Interviewer: The target is a PqqD family protein from Microbacterium: MTTDPPVRGREPRWRVDEHVAWTESEGRVVVLPLTAPDSPPMALAGSAGVIWSLLVEHGPVGEDDLVTMISEEFELDAQQVQTDVVSLLTELRSRRAASCD

The starting binder is this nanobody: EVQLVESGGGLVQPGRSLTLSCAASGFTVALVPMGWYRQAPGKQRELVAAIDLDGTNYADSVKGRFTISRDNAKNSIYLQMNSLRPEDTALYYCAADKYFDGGLYWGQGTQVTVSS

Predicted starting complex, target first:
């Protein structure tokens, strides 16, 4: 068994960004990245709210693990889900709500 | 790219039924809040039925008569419309709330006309 130092070549590990406020309101998650003062709050609906909660609970977490959790919870094909998960994570990062290593 | 394609509209007599279909591409329907809206001539577009991860919601005027459903294998949602009335006459649109920004993606609409 080989234990290396943290390996940058491994799958990206996602987490909620360091400077983000969020709350639950009316059954959805509302997220406000604090580093973008002109950006409106984001209301996360559907699977976006679920993925946010998984990031809060399990982050840092791999992309494949998120896909597995979503596909198992909703009984969906993992290949079909992967595109949606990647798209959502990328958007969260571009809005400074999530980051990856 | 996101595309929503409605079908199944037509001319029907009062009291009859129709099924509308909405085939989606560019996203997984099971993961996105979706719905059916309708717009009668001279009126504002209104929500008819919505479906998300946890359930369904209906406008009061259609409750008990219309049923929204989802088929994940076909990446589609449906609207089963029973006991149709002349006031259900409208252009019916499929819509999706893809994650952020509060905006809806819309299909082109399918016409439903309920007349004798």

Designer: Every structure and effect here is a computer prediction, with no lab measurement behind it.

Interviewer: Does K98G in the binder strengthen, weaken or preserve binding?

Designer: It weakens it, by this estimate. Lys98, in the CDR3 loop, has no stable contact with the target, and the variant cannot be placed reliably, so contacts do not explain the loss. Glycine may make the loop too flexible.

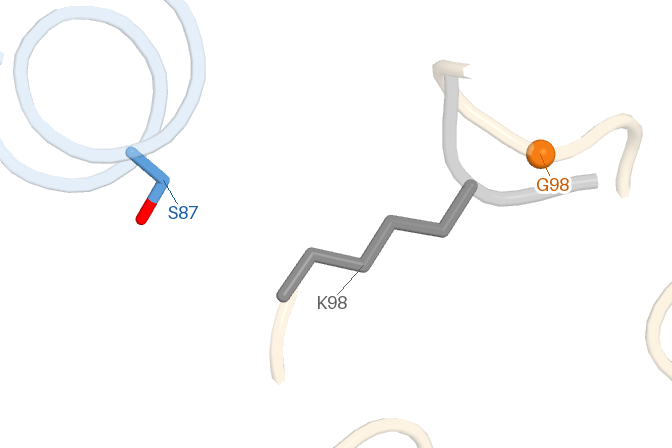
K98G near target Ser87, with the old side chain gray, the new one orange and the target blue. Each close-up shows one of several predicted models, with close polar atoms joined by dashes; the text counts only contacts that most of the models share.

Interviewer: Characterise the effect of L31Y.

Designer: Very unfavourable: predicted binding suffers badly. Leu31, in CDR1, hydrogen-bonds through its backbone to target Ser47 and nestles among the target's Ser47, Phe74, Leu76, Val81 and Asp84. The variant has no dependable binding position, but I infer that tyrosine is too bulky for this largely hydrophobic pocket.

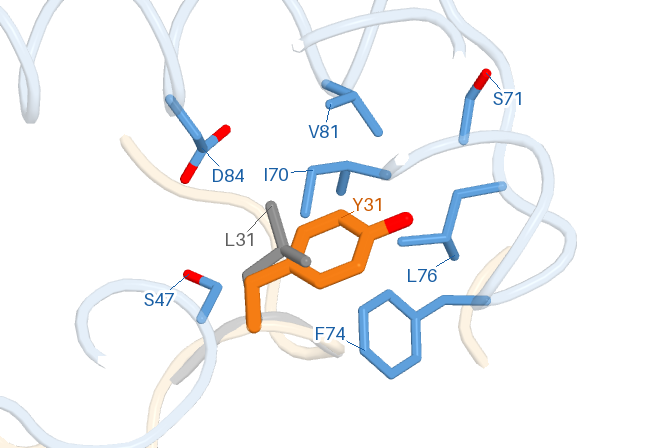
L31Y laid onto the parent's pose, with target Ser47, Phe74, Leu76, Val81 and Asp84.

Interviewer: What is the expected effect of D101M?

Designer: It is expected to diminish binding. Asp101, in CDR3, makes no lasting target contact, and the methionine variant's placement is uncertain, so the cause is unclear.

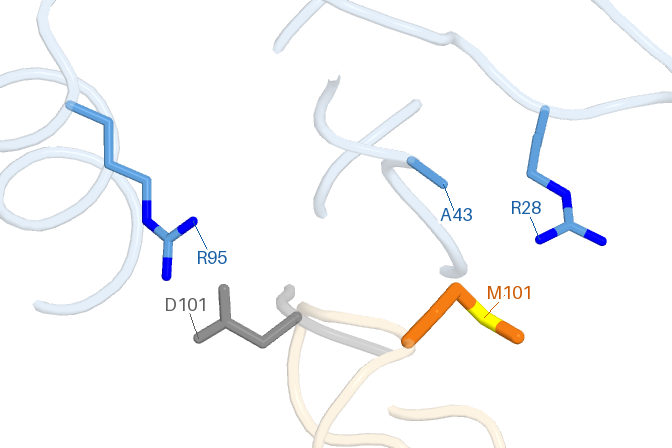
D101M laid onto the parent's pose, with target Arg28, Ala43 and Arg95.

Interviewer: Is the F27Y variant a poorer binder than the parent?

Designer: Yes, it is predicted to be poorer. Phe27, in CDR1, only grazes target Asp84. Tyrosine adds a hydroxyl that might disturb the loop, though there is no trustworthy structure to check that against.

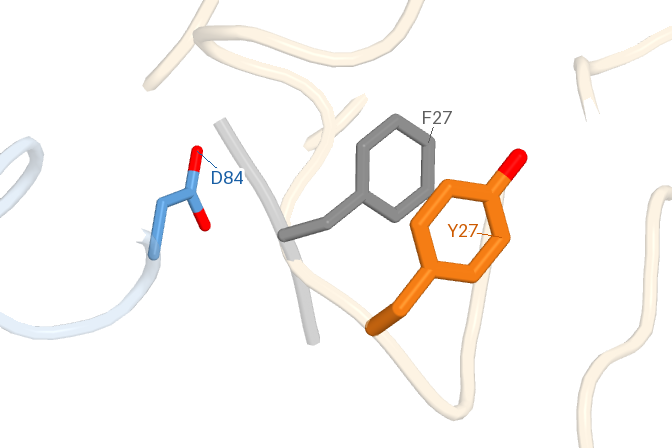
F27Y beside target Asp84.

Interviewer: Which direction does binding move with T28S/L31Y?

Designer: Sharply downward, in the prediction. The binder's Thr28 hydrogen-bonds to target Asp84 and the backbone of target Gln80. Serine keeps the hydroxyl, but the variant cannot be positioned with confidence. L31Y alone already causes a large drop, so this step says little about serine.

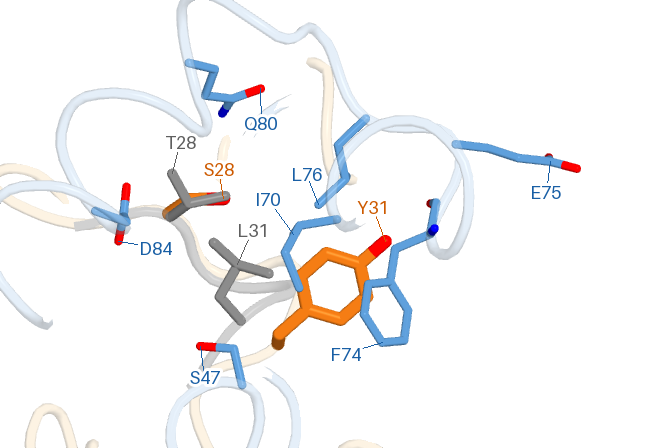
T28S/L31Y laid onto the parent's pose, with target Ser47, Phe74, Leu76, Gln80 and Asp84.

Interviewer: What is your best estimate for P33N: stronger, weaker or preserved binding?

Designer: Stronger, by this estimate, and it becomes the parent. Pro33, in CDR1, rests against target Ala45 and Gly46, whereas asparagine only brushes them. Elsewhere, binder Asp101 gains a backbone-to-backbone hydrogen bond with target Ala43. Removing the rigid proline may let the binder settle better along that target loop.

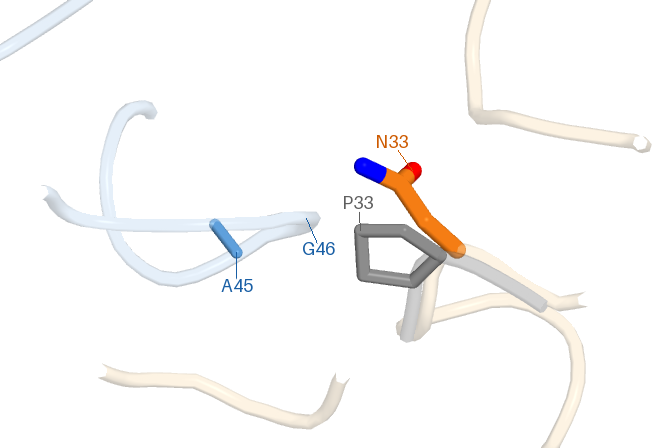
P33N beside target Ala45 and Gly46.

Interviewer: How would you characterise F100W?

Designer: Neutral: predicted binding is about the same, and the parent stays. Phe100, in CDR3, lies against the target's Met42, Leu44, Leu88, Glu91, Leu92 and Arg95. Tryptophan keeps only Met42 and Glu91. The contacts do not explain why that costs so little.

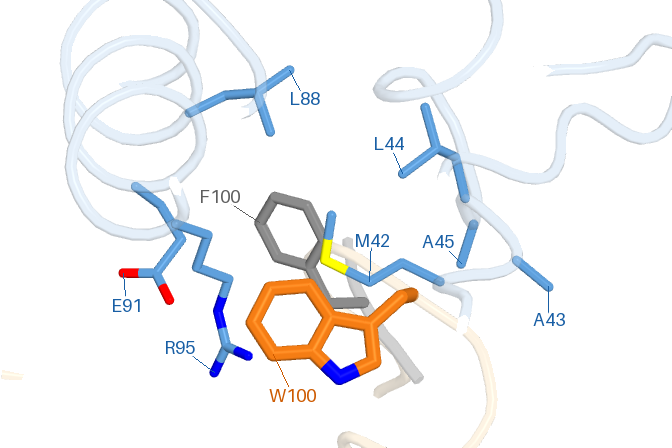
F100W with target Met42, Leu44, Leu88, Glu91 and Arg95.

Interviewer: In short, what should T28Q/L53T do?

Designer: It is expected to diminish binding. Binder Gln28 keeps its backbone hydrogen bond to target Asp84, but loses threonine's side-chain bonds to Asp84 and target Gln80. In CDR2, Thr53 touches target Gly46 and Phe74 as leucine does. The lost bonds are a plausible cause, but neither substitution is tested alone.

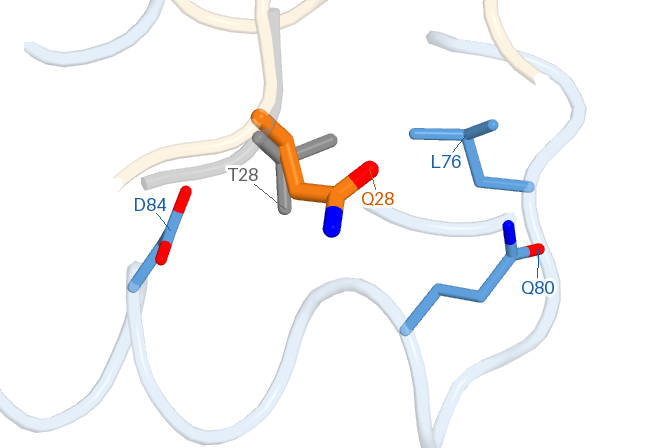
T28Q with target Leu76, Gln80 and Asp84.

Interviewer: Does Y99L make a poorer binder than the parent?

Designer: No, a better one in the prediction, and it is carried forward. Leucine keeps the backbone bond to target Ala45, while giving up tyrosine's hydrogen bond to target Asp84 and its contact with target Leu88. Binder Phe100 takes over the backbone bond to target Ala43 from binder Asp101, and trades target Met42 for Ala48. The gain may come from this rearrangement of CDR3.

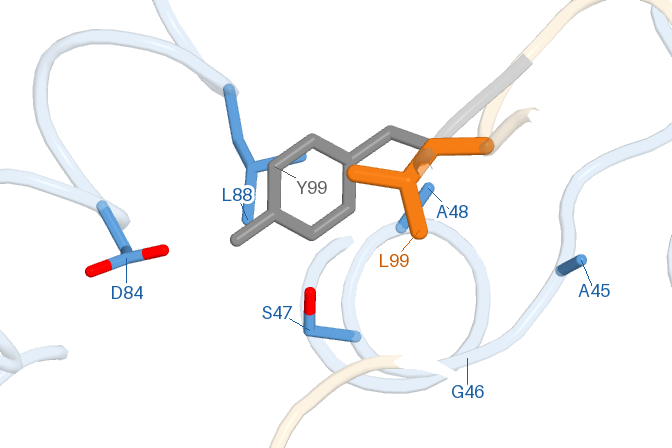
Y99L with target Ala45, Ala48, Asp84 and Leu88.

Interviewer: Which way does binding move with L99N?

Designer: It stays about flat, as computed, so leucine remains. Asparagine loses the bond to target Ala45, and binder Phe100 leaves the target's Ala48, Leu92 and Arg95 while regaining Met42. However, binder Asp97 gains a salt bridge with target Arg28, and binder Leu31 reaches target Val81. These changes may cancel out.

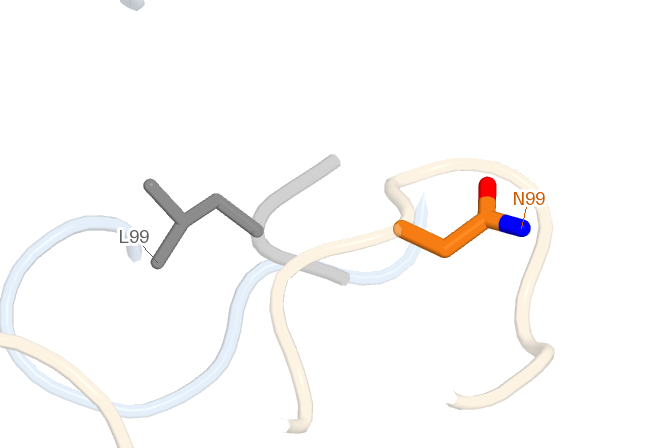
L99N, with the parent laid onto the variant's pose.

Interviewer: On this parent, does L31Y strengthen, weaken or preserve binding?

Designer: It weakens it greatly, by this estimate. Binder Leu31 still bonds to target Ser47 and sits against the target's Phe74, Leu76 and Asp84, and tyrosine again leaves no reliable placement. The substitutions elsewhere apparently make it no easier to accommodate.

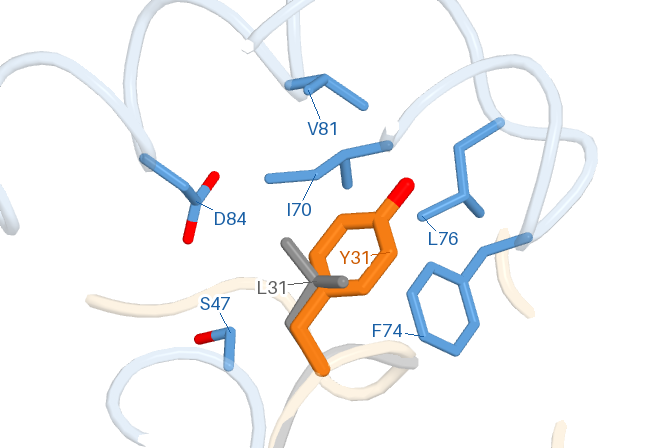
L31Y laid onto the parent's pose, with target Ser47, Ile70, Phe74, Leu76 and Asp84.

Interviewer: Characterise the effect of N33H.

Designer: Unfavourable: modelled binding suffers. Histidine presses against target Gly46, which asparagine hardly reaches, and the backbone of binder Asn72 gains a hydrogen bond to target Gln80. Since proline also makes more contact and fares worse than asparagine, a light touch may suit this position.

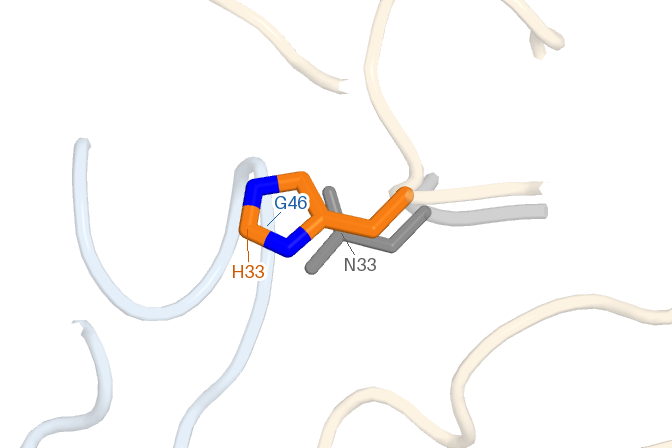
N33H beside target Gly46.

Interviewer: What effect do you expect from D97E?

Designer: It is expected to enhance binding, and it joins the parent. Asp97, in CDR3, only skims target Ala45. Glutamate rests on that alanine and forms a salt bridge with target Arg28, while binder Leu99 gains contact with target Gly46. The extra methylene probably brings the negative charge within easier reach of the arginine.

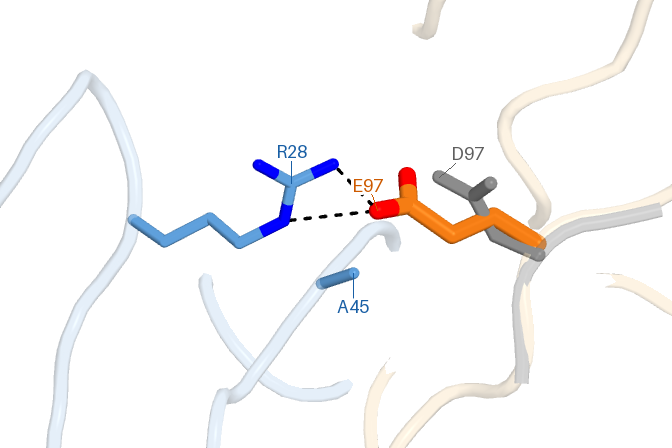
D97E with target Arg28 and Ala45.

Interviewer: Is L99Y/D101G a poorer binder than the parent?

Designer: No, it is predicted to be better, and both substitutions are kept. The restored Tyr99 retains the backbone bond to target Ala45, hydrogen-bonds to target Ser47, and lies against target Ala48 and Leu88. Gly101 gives up the salt bridge that aspartate makes with target Arg95 in the parent, but takes over the backbone bond to target Ala43 from binder Phe100, which regains target Met42.

Leucine beats tyrosine in the earlier step, so the preference seems to depend on the neighbours. Glycine's flexibility may help the ring fit, but this step cannot divide the credit.

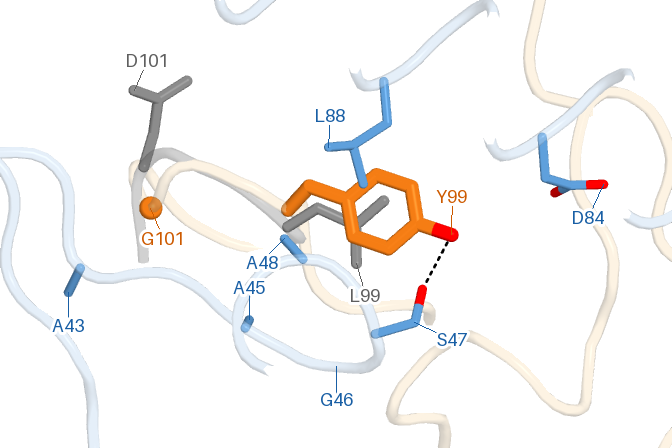
L99Y/D101G with target Ala43, Ala45, Ser47, Ala48 and Leu88.

Interviewer: Where does binding go with Y99E?

Designer: Steeply downward, in the prediction. Glutamate keeps the contacts with target Ala45, Ser47 and Leu88, and even adds hydrogen bonds to the backbone of target Ser47 and Ala48, although it stops packing against Ala48. Partly burying a negative charge near target Asp84 may cost more than those bonds repay.

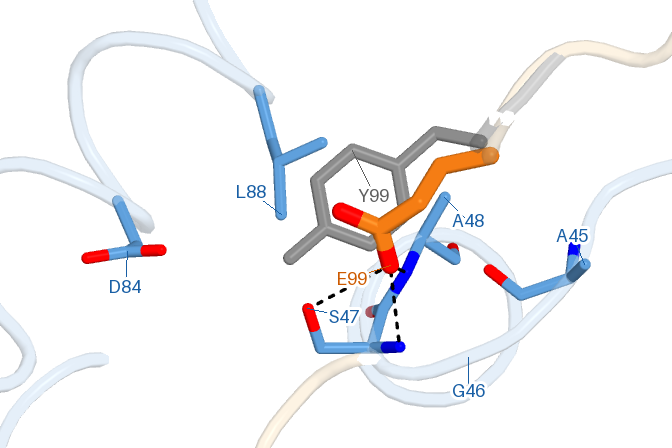
Y99E with target Ala45, Ser47, Ala48, Asp84 and Leu88.

Interviewer: Would you estimate that L31F/Y99F strengthens, weakens or preserves binding?

Designer: It weakens it greatly, by this estimate. Binder Phe31 keeps the bonds to target Ser47, but loses target Phe74 and meets the target's Ile70, Leu76 and Val81 instead. Binder Phe99 lacks the hydroxyl that bonds to Ser47, and framework Asn72 loses contact with target Leu76. A poorly fitting ring at position 31 would agree with L31Y, but either substitution could contribute.

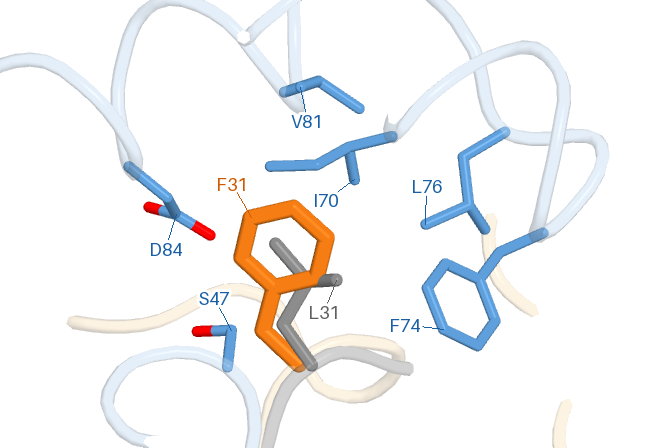
L31F with target Ser47, Ile70, Phe74, Leu76 and Val81.

Interviewer: How do you characterise Y99T?

Designer: Very unfavourable: computed binding falls a long way. Threonine keeps only the backbone bond to target Ala45, and appears too short to reach the target's Ser47, Ala48 and Leu88 in this parent. Binder Thr28 also loses its backbone bond to target Asp84.

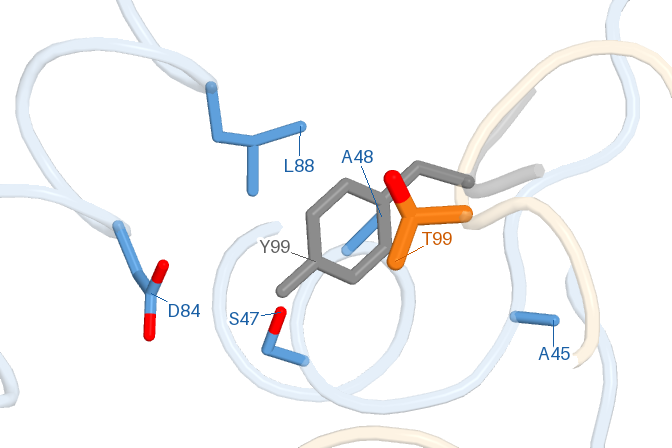
Y99T with target Ala45, Ser47, Ala48, Asp84 and Leu88.

Interviewer: What is the expected effect of A30Y?

Designer: It is expected to diminish binding severely. Both side chains touch target Leu76, but with tyrosine, binder Leu31 loses target Phe74 and binder Leu53 loses target Gly46. The large ring may push CDR1 and CDR2 out of position.

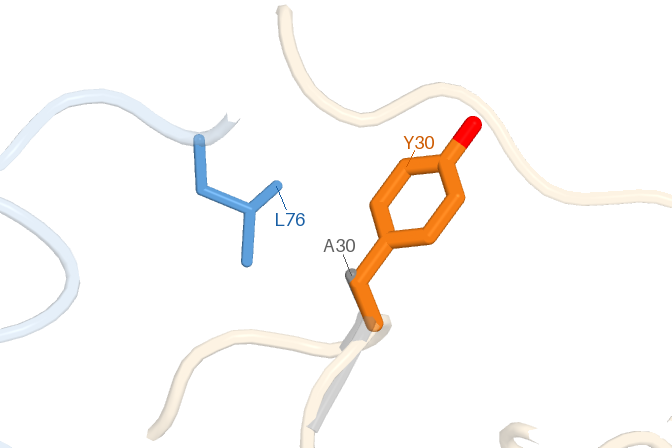
A30Y beside target Leu76.

Interviewer: Which design is best overall?

Designer: The one carrying P33N/D97E/D101G, with position 99 back at its original tyrosine. It is predicted to bind far better than the start, with a confidently modelled interface. Its sequence is: EVQLVESGGGLVQPGRSLTLSCAASGFTVALVNMGWYRQAPGKQRELVAAIDLDGTNYADSVKGRFTISRDNAKNSIYLQMNSLRPEDTALYYCAAEKYFGGGLYWGQGTQVTVSS

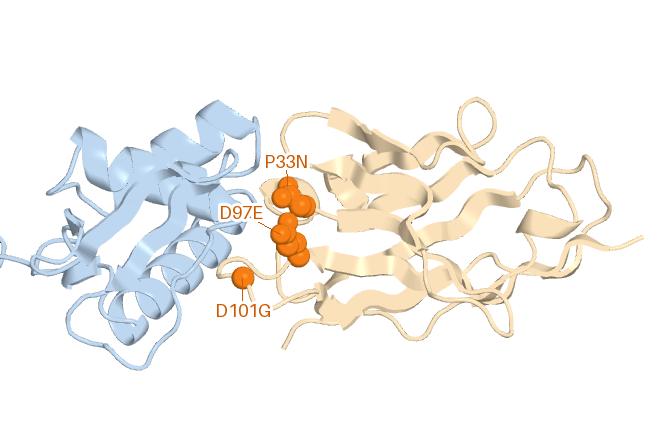
The final complex, with the target pale blue, the binder pale orange and the side chains that differ from the start as orange spheres.

Interviewer: What does this target want from a binder?

Designer: The predictions favour a CDR3 that pairs its backbone with the target loop at Ala43 and Ala45, here through Gly101 and Tyr99. Beside them, Glu97 supplies an acid long enough to reach target Arg28, and Phe100 lays an aromatic ring on the target's Met42, Leu44, Leu88 and Leu92. In that setting, position 99 does best with tyrosine, which combines packing with a hydrogen bond to target Ser47.

In CDR1, they favour Thr28 for hydrogen bonds to target Asp84, a small Ala30 against target Leu76, an aliphatic Leu31 between target Ser47 and Phe74, and asparagine over proline or histidine at 33. Binder Leu53 and Asn72 add contacts with target Phe74 and Leu76, respectively.

They argue most strongly against aromatic bulk at binder positions 30 and 31, and against glutamate or threonine at 99. They also disfavour F27Y, K98G and D101M, so a residue with little target contact is not necessarily free to change.